Client: Which surface of the target does this nanobody cover? The target is a class IV aminotransferase from Ornithobacterium rhinotracheale, possibly a single domain of it.

Target sequence: MINFNGNIIQSAEAQLDLSNDFFQNGLIITEKLLVASHKILFAEQHYFNLMAAMRMSRIEIPLSFTPEFFENQINQLLEEFVQENLGVRFDILYHKNKINFVVRAQEISQLYRFEDYAMDLYRESFVSNTFFDRINFLSPVDHILGIYCQENDFSDLLLQNDKKELARSLKGSIFVIKGTTISTPSIEDGAKSSVLRNKILDTAKKLPEFDEVQEGGVFPFAVTKADEAFVAIDGQGIVSLKGFKKTKFSNEYTQSIVNQLFGI

Starting nanobody: QLQLVESGGGLVQPGGSLRLSCEASGFTFSGLFLGWYRQAPGKQRELVAFINTNGKTLYADSVKGRFTISRDNAKNTVYLQMNSLRPEDTAIYYCAAYSLDPPRKGRYWGKGTPVTVSS

Co-folded model of the target and the binder:
């Protein structure tokens, strides 16, 4: 079941007409978010992140698109699910001044995992940080890199910018902890606009375990030198790495952040 | 920092008129989406009227044809002209501003101005 323009239907019922040039000329903007204990996490922040992306894309925001409308459309879909924890994807489909939206949800068994999360540094291209790269468009490049991950048995990839500093992972935002310092790539380095990323940073600034919260200037070797490393994945949760290359990681400081964010 | 200050509320007889004003400061006003909400005792806050940056408007069904929202970007002010007032229009009226500009993305509220429609 999906929500297509306010109608709860089966996915097979939402068919695209092949004579429609949406496939060739459409824009797709995606906002991914979490539901925990049957409640949308950070709903208002997600709403404004999506609306800002629409404005940056020169899409006129419909007057009916209020924070209440956004939450109501998600909640209508959630009524079809018994699971307490869900990942939600809210897509804006734009073509020729016509706006459609699609809300999808999937169950999440664990909002937080500490596991053998296979990652490698992708060296064949760089992430840019233009105005348009900050919009969460559906990305053909990310899809291609997802196929690369599948072929090589990687869970995710570390992506770098042309200064050879980390920008993000393929699936989310990379964080490293060394001593009492937590670090993540900055928006200027190529990190994505992410409500979850921002909430992690805000939480770390308030926790007594952290003396410093740094954005930017994170080199790939910082991952091999860290005590802990994790990825914040919009719409899926947080994954702490058990290791990367020869380095083994703990997750004690990461668990403090997770406890504040998710109450677990 | 965004500040929203409402004025123009008060006591009025049924069938009367009031004009609410809300002055905003701390942002580029022309980039705000603006609205009026109201909350009657024991009820949820509800949208009354909304105006986008292009001057397009939306009204609650209960106020269509009686209320008019407008904006004056030169004065950083949004207005609600309320005509043909009814006792059921009695509420605290709140100005709201939607900012989409970092770092101040969000919905901001005024303190509210009470409106009482009573003989």
């Amino acid at each position: 079941m999906i929500n297509f323009n306010g109608n709860i239907i089966q996915s097979a019922e939402a068919q695209l007409d092949l004579s429609n040039d949406f496939f060739q000329n459409g824009l797709i903007i995606t906002e991914k978010l979490l539901v925990a204990s049957h409640k949308i996490l950070f709903a208002e922040q997600h709403y404004f992140n999506l609306m800002a992306a629409m404005r940056m894309s020169r899409i006129e925001i419909p007057l009916s698109f209020t924070p209440e409308f956004f939450e109501n459309q998600i909640n209508q879909l959630l009524e079809e699910f018994v699971q307490e924890n869900l990942g939600v994807r809210f897509d804006i489909l734009y073509h020729k001044n016509k706006i459609n939206f699609v809300v999808r949800a999937q169950e999440i068994s664990q909002l937080y995992r500490f596991e053998d999360y296979a990652m490698d540094l992708y060296r064949e291209s760089f992430v840019s940080n233009t105005f348009f790269d900050r919009i969460n468009f559906l990305s053909p490049v990310d899809h291609i890199l997802g196929i690369y991950c599948q072929e090589n048995d990687f869970s995710d990839l570390l992506l770098q910018n042309d200064k050879k500093e980390l920008a993000r992972s393929l699936k989310g935002s990379i964080f490293v902890i060394k001593g009492t310092t937590i670090s993540t790539p900055s928006i200027e380095d190529g990190a994505k606009s992410s409500v979850l990323r921002n909430k992690i940073l805000d939480t770390a600034k308030k926790l007594p375990e952290f003396d410093e919260v740094q954005e930017g200037g994170v080199f790939p070797f910082a991952v091999t030198k860290a005590d802990e490393a994790f990825v914040a994945i919009d719409g899926q949760g947080i994954v702490s790495l058990k290791g990367f290359k020869k380095t083994k990681f703990s997750n004690e400081y990461t668990q403090s952040i997770v406890n504040q964010l998710f109450g677990i | 920092q965004l500040q929203l200050v409402e004025s123009g509320g008060g006591l009025v007889q049924p069938g009367g008129s009031l004009r609410l004003s809300c002055e905003a400061s701390g942002f580029t006003f022309s980039g705000l989406f603006l609205g009026w909400y109201r909350q009657a005792p024991g009820k949820q806050r509800e949208l009354v009227a909304f105006i986008n940056t292009n001057g397009k408007t939306l009204y609650a069904d209960s106020v269509k044809g009686r209320f008019t929202i407008s904006r004056d970007n030169a004065k950083n002010t949004v207005y609600l002209q309320m005509n043909s007032l009814r006792p059921e229009d009695t509420a605290i009226y709140y100005c709201a501003a939607y900012s989409l500009d970092p770092p101040r993305k969000g919905r901001y509220w005024g303190k509210g101005t009470p409106v009482t429609v009573s003989s």

Consultant: It covers a helical face and the adjoining loop. The binder's CDR3 lies across target Glu44, Phe48, Asn49, Met51, Ala52 and Arg55, reaching Pro67 and Glu68, while CDR2 meets the target loop at Glu60 and Leu63. Numbering is sequential along each chain and follows no antibody scheme. All structures and outcomes here are computed predictions, not laboratory measurements. Each mutant is compared with the reference, meaning the best design so far.

Client: Binder Gly106, in CDR3, only grazes target Phe48. Does G106L leave the target bound more firmly than the starting design does?

Consultant: No, far less firmly, by prediction. The mutant has no reliable pose, so its contacts can't be read. The loop may need glycine's flexibility or its lack of a side chain. Gly106 stays.

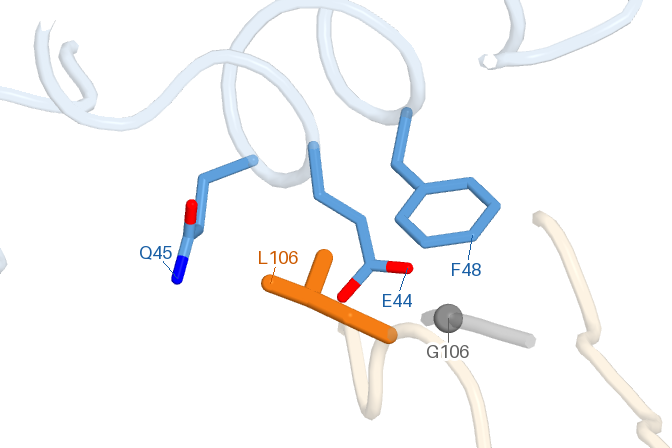
G106L beside target Glu44, Gln45 and Phe48, with the old residue gray, the new one orange and the target's residues blue. Each close-up shows one of several predicted models, with close polar atoms joined by dashes; only those that persist from model to model count as bonds in the text.

Client: Binder Leu100, also in CDR3, rests against target Phe48, Met51 and Arg55. How does binding shift, if at all, with L100Y?

Consultant: Predicted binding shifts upward, and this mutant becomes the reference. Tyr100 keeps those contacts, reaches target Tyr47 and Ile61, and hydrogen-bonds to Tyr47. The ring probably fills this largely hydrophobic patch better, while the hydroxyl offers a polar anchor.

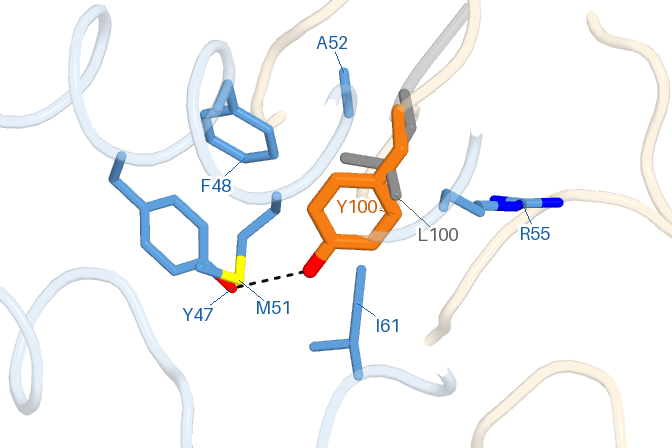
L100Y among target Tyr47, Phe48, Met51, Arg55 and Ile61.

Client: In CDR2, binder Phe50 leans on target Leu63. How would binding shift with F50Y?

Consultant: It is not expected to shift, so Phe50 stays. Tyr50 meets the same leucine, and binder Lys56 picks up a contact there too. The ring seems to do the work, with the hydroxyl adding little.

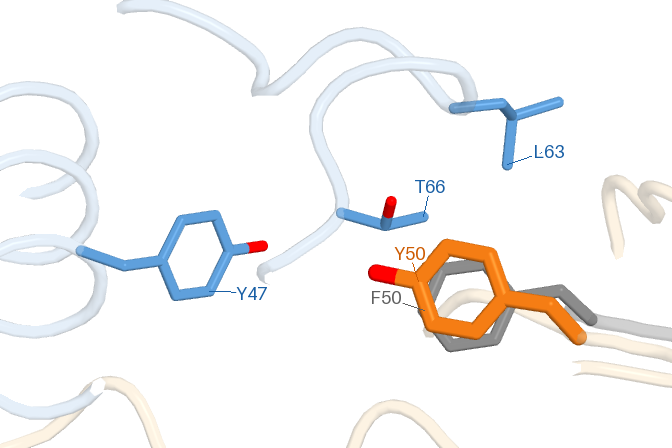
F50Y near target Tyr47, Leu63 and Thr66.

Client: Binder Arg107, in CDR3, lies against target Glu44, Phe48 and Pro67 and forms salt bridges with Glu44 and Glu68. Good or bad for binding: R107N?

Consultant: Very bad, in the prediction, and Arg107 stays. No dependable pose emerges. Asparagine is short and neutral, so it presumably can neither pair with both glutamates nor replace arginine's long packing surface.

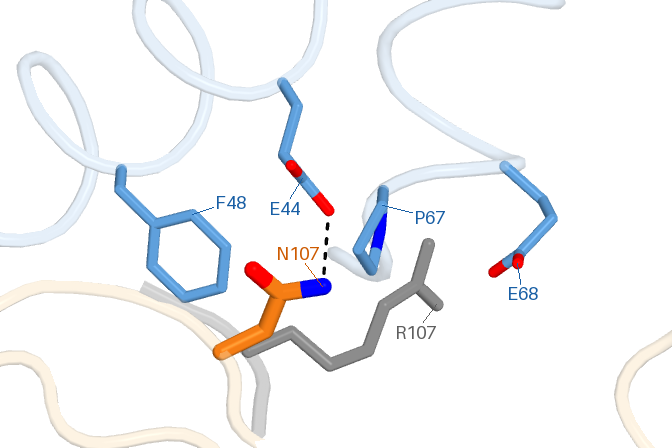
R107N with target Glu44, Phe48, Pro67 and Glu68.

Client: Binder Leu58, in CDR2, sits against target Leu63. Does the L58W mutant retain less affinity than the reference?

Consultant: No, its predicted affinity is about the same. Trp58 only brushes Leu63, so the larger ring apparently finds nothing extra to cover, and the looser contact costs little. Leu58 is kept.

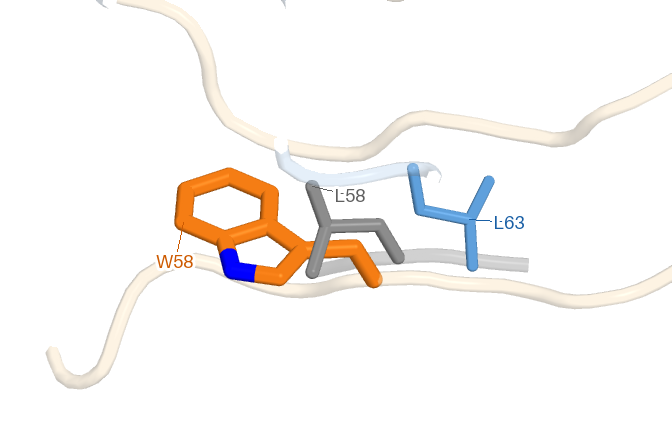
L58W beside target Leu63.

Client: Binder Asn54, in CDR2, hardly reaches target Glu60. Does N54Q leave the target bound more firmly?

Consultant: No, about as firmly, as modelled. Gln54 also just skims Glu60. Lengthening a neutral amide at the edge of the interface probably changes little, and the edit is not carried forward.

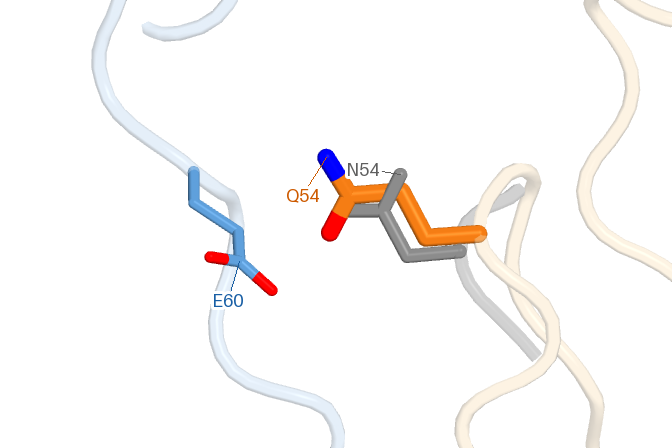
N54Q beside target Glu60.

Client: Binder Tyr98, in CDR3, presses on target Phe48 and Pro67. Can you tell me how binding shifts, if at all, with Y98F?

Consultant: Computed binding shifts upward, so the reference now carries Y98F as well as L100Y. Phe98 touches the same residues, so the contacts alone don't explain the gain. Possibly the hydroxyl was costly to bury against these nonpolar partners.

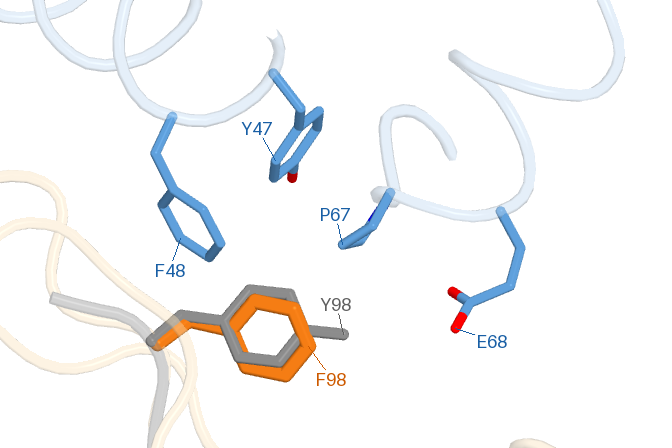
Y98F with target Tyr47, Phe48, Pro67 and Glu68.

Client: Binder Gly106 still makes only glancing contact with target Phe48. How would binding shift if the binder took on G106Y?

Consultant: It is predicted to weaken, so glycine stays. Tyr106 makes no more of Phe48 than glycine does. Binder Tyr37, in the framework, gains contact with target Glu68, while binder Gly31, in CDR1, loses its backbone hydrogen bond to target Arg55. Accommodating a side chain here may disturb how the binder sits.

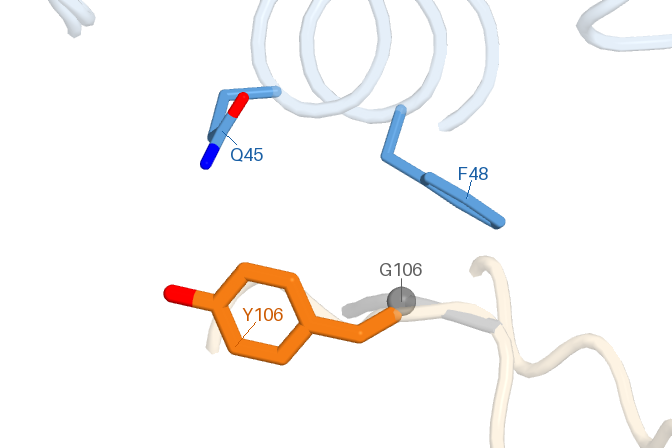
G106Y near target Gln45 and Phe48.

Client: Binder Arg107 bridges target Glu44 and Glu68 while lying over Phe48 and Pro67. Is R107V good or bad for binding?

Consultant: Bad, by prediction, and the reference stands. Val107 still touches Glu44 and Phe48, but loses Pro67 and both salt bridges. Added contacts from binder Lys56 to target Leu63 and binder Phe98 to target Tyr47 don't compensate. Together with R107N, this suggests that the site needs reach and positive charge.

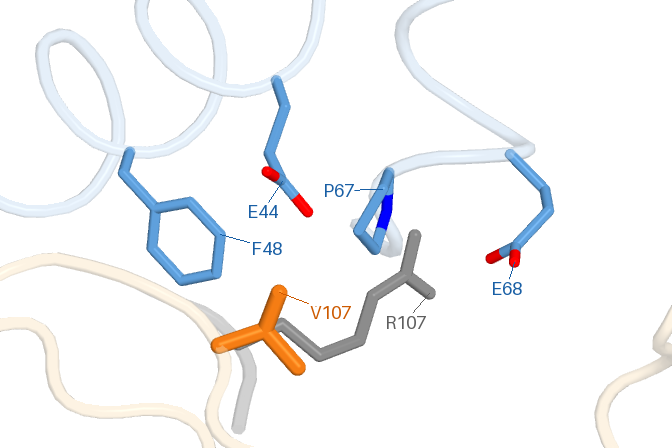
R107V with target Glu44, Phe48, Pro67 and Glu68.

Client: In the reference, binder Tyr100 hydrogen-bonds to target Tyr47 and nestles among Tyr47, Phe48, Met51 and Ile61. Does Y100V retain less affinity?

Consultant: Yes, much less is predicted, so Tyr100 stays. Val100 contacts target Phe48, Met51, Arg55 and Ile61, and binder Lys56 gains target Leu63, but every link from position 100 to Tyr47 is gone. Valine is likely too short to fill the site, and it has no hydroxyl.

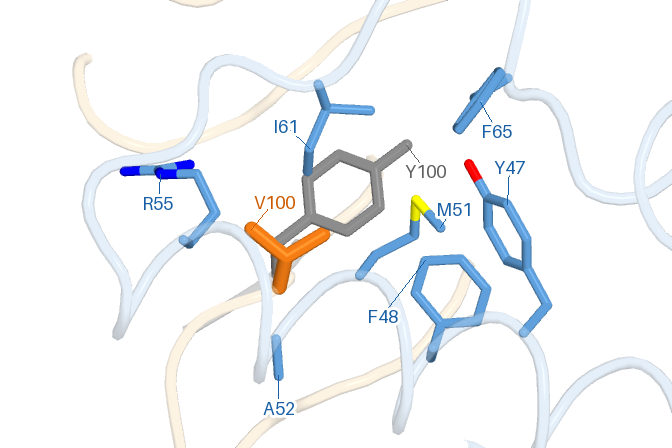
Y100V among target Tyr47, Phe48, Met51, Arg55 and Ile61.

Client: Back at binder Gly106, with its faint touch on target Phe48, does G106P leave the target bound more firmly?

Consultant: No, far less firmly, as computed, and the edit is dropped. There is no trustworthy pose to inspect. Proline restricts the backbone, and since leucine and tyrosine also lose ground, glycine's conformational freedom is a plausible explanation. Size alone fits poorly, because bulky tyrosine does the least harm.

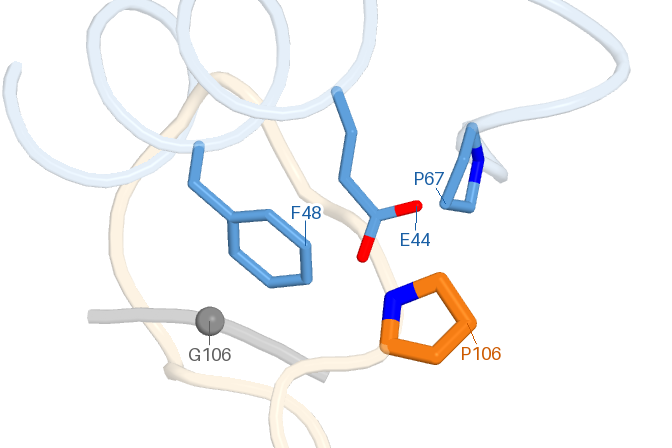
G106P laid onto the earlier design's pose, with target Glu44, Phe48 and Pro67.

Client: Binder Asn54 only skirts target Glu60. How does binding shift, if at all, with N54Y?

Consultant: Predicted binding doesn't shift appreciably, so the reference is unchanged. Tyr54 does settle against Glu60, while binder Tyr37 meets target Glu68 and binder Lys56 meets target Leu63. Extra contacts need not help, and a ring against a charged side chain probably earns little.

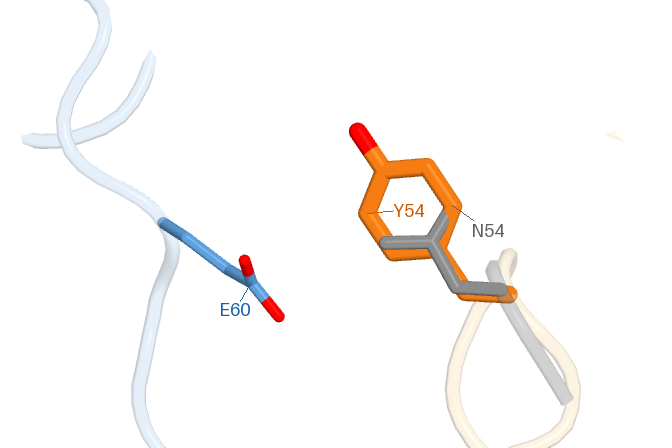
N54Y beside target Glu60.

Client: Binder Tyr100 has its hydrogen bond to target Tyr47 and its packing against Tyr47, Phe48, Met51 and Ile61. How would binding shift with Y100T?

Consultant: It is expected to weaken greatly, and tyrosine is kept. Thr100 touches target Met51, Ala52 and Arg55 and hydrogen-bonds to Arg55, but loses Tyr47, Phe48 and Ile61. A hydroxyl on a short side chain seems no substitute for one at the end of an aromatic ring.

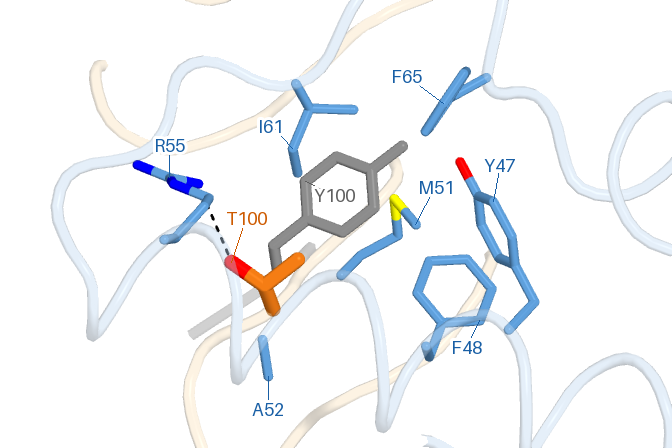
Y100T among target Tyr47, Phe48, Met51, Ala52, Arg55 and Ile61.

Client: Given binder Asn54's marginal contact with target Glu60, is N54E good or bad for binding?

Consultant: Good, according to the prediction, and N54E joins the reference. Glu54 has no consistent contact with the target. Binder Tyr37 gains target Glu68, and binder Gly31 loses its backbone hydrogen bond to target Arg55. Those same changes accompany the unfavorable G106Y, so the contacts don't explain this gain.

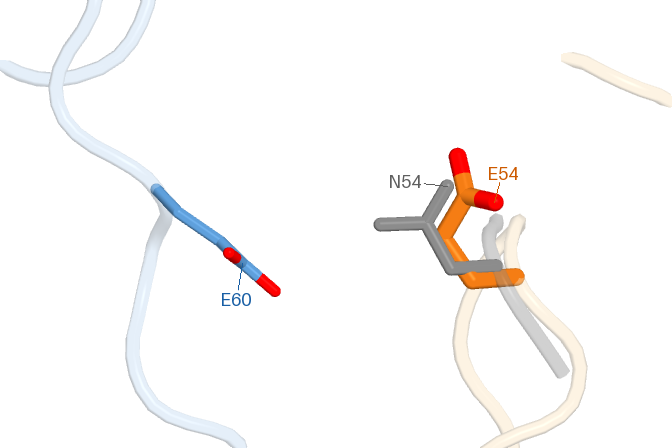
N54E with target Glu60.

Client: Binder Phe98 rests on target Phe48 and Pro67. Does the F98T mutant retain less affinity than the reference?

Consultant: Yes, far less, as modelled, so Phe98 stays. Thr98 keeps Phe48 but loses Pro67. Binder Lys105 also loses its hydrogen bond to target Asn49, and binder Arg107 its packing against target Glu44. The ring probably both covers the hydrophobic patch and braces the rest of CDR3.

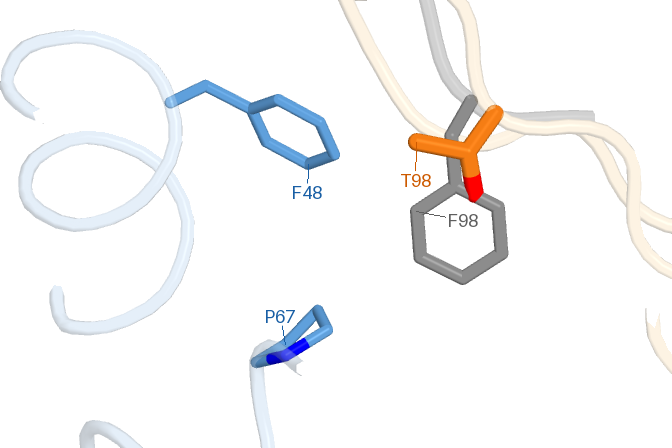
F98T with target Phe48 and Pro67.

Client: Which design is best overall?

Consultant: The one carrying N54E, Y98F and L100Y. Its predicted binding is far better than the starting design's, though the modelled interface is only moderately confident.

Its sequence: QLQLVESGGGLVQPGGSLRLSCEASGFTFSGLFLGWYRQAPGKQRELVAFINTEGKTLYADSVKGRFTISRDNAKNTVYLQMNSLRPEDTAIYYCAAFSYDPPRKGRYWGKGTPVTVSS

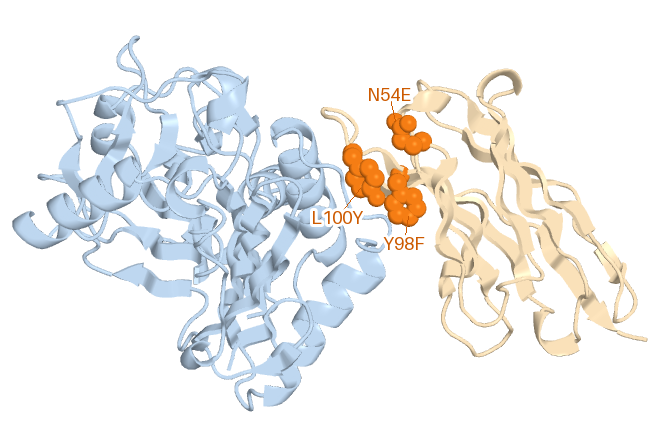
The whole final complex, with the target pale blue, the binder pale orange and the side chains changed by N54E, Y98F and L100Y as orange spheres.

Client: What does this target want from a binder?

Consultant: The predictions favor an interface carried by CDR3. They prefer phenylalanine at binder position 98, over target Phe48 and Pro67, and tyrosine at 100, filling the patch around target Met51 and hydrogen-bonding to Tyr47. At binder position 107 they favor arginine, pairing with target Glu44 and Glu68, with glycine beside it at 106. Binder Asp101 forms a salt bridge with target Arg55, and binder Lys105 and Tyr37 hydrogen-bond to target Asn49 and Glu68 respectively, though no mutant tests these positions.

CDR2 looks more tolerant. Binder Phe50, Asn52 and Leu58 surround target Leu63, and the larger side chains tried at 50 and 58 bring no gain. Glutamate is favored at binder position 54, for reasons that remain unclear. The predictions argue against small side chains at 98 or 100, short neutral ones at 107, and replacing the glycine at 106.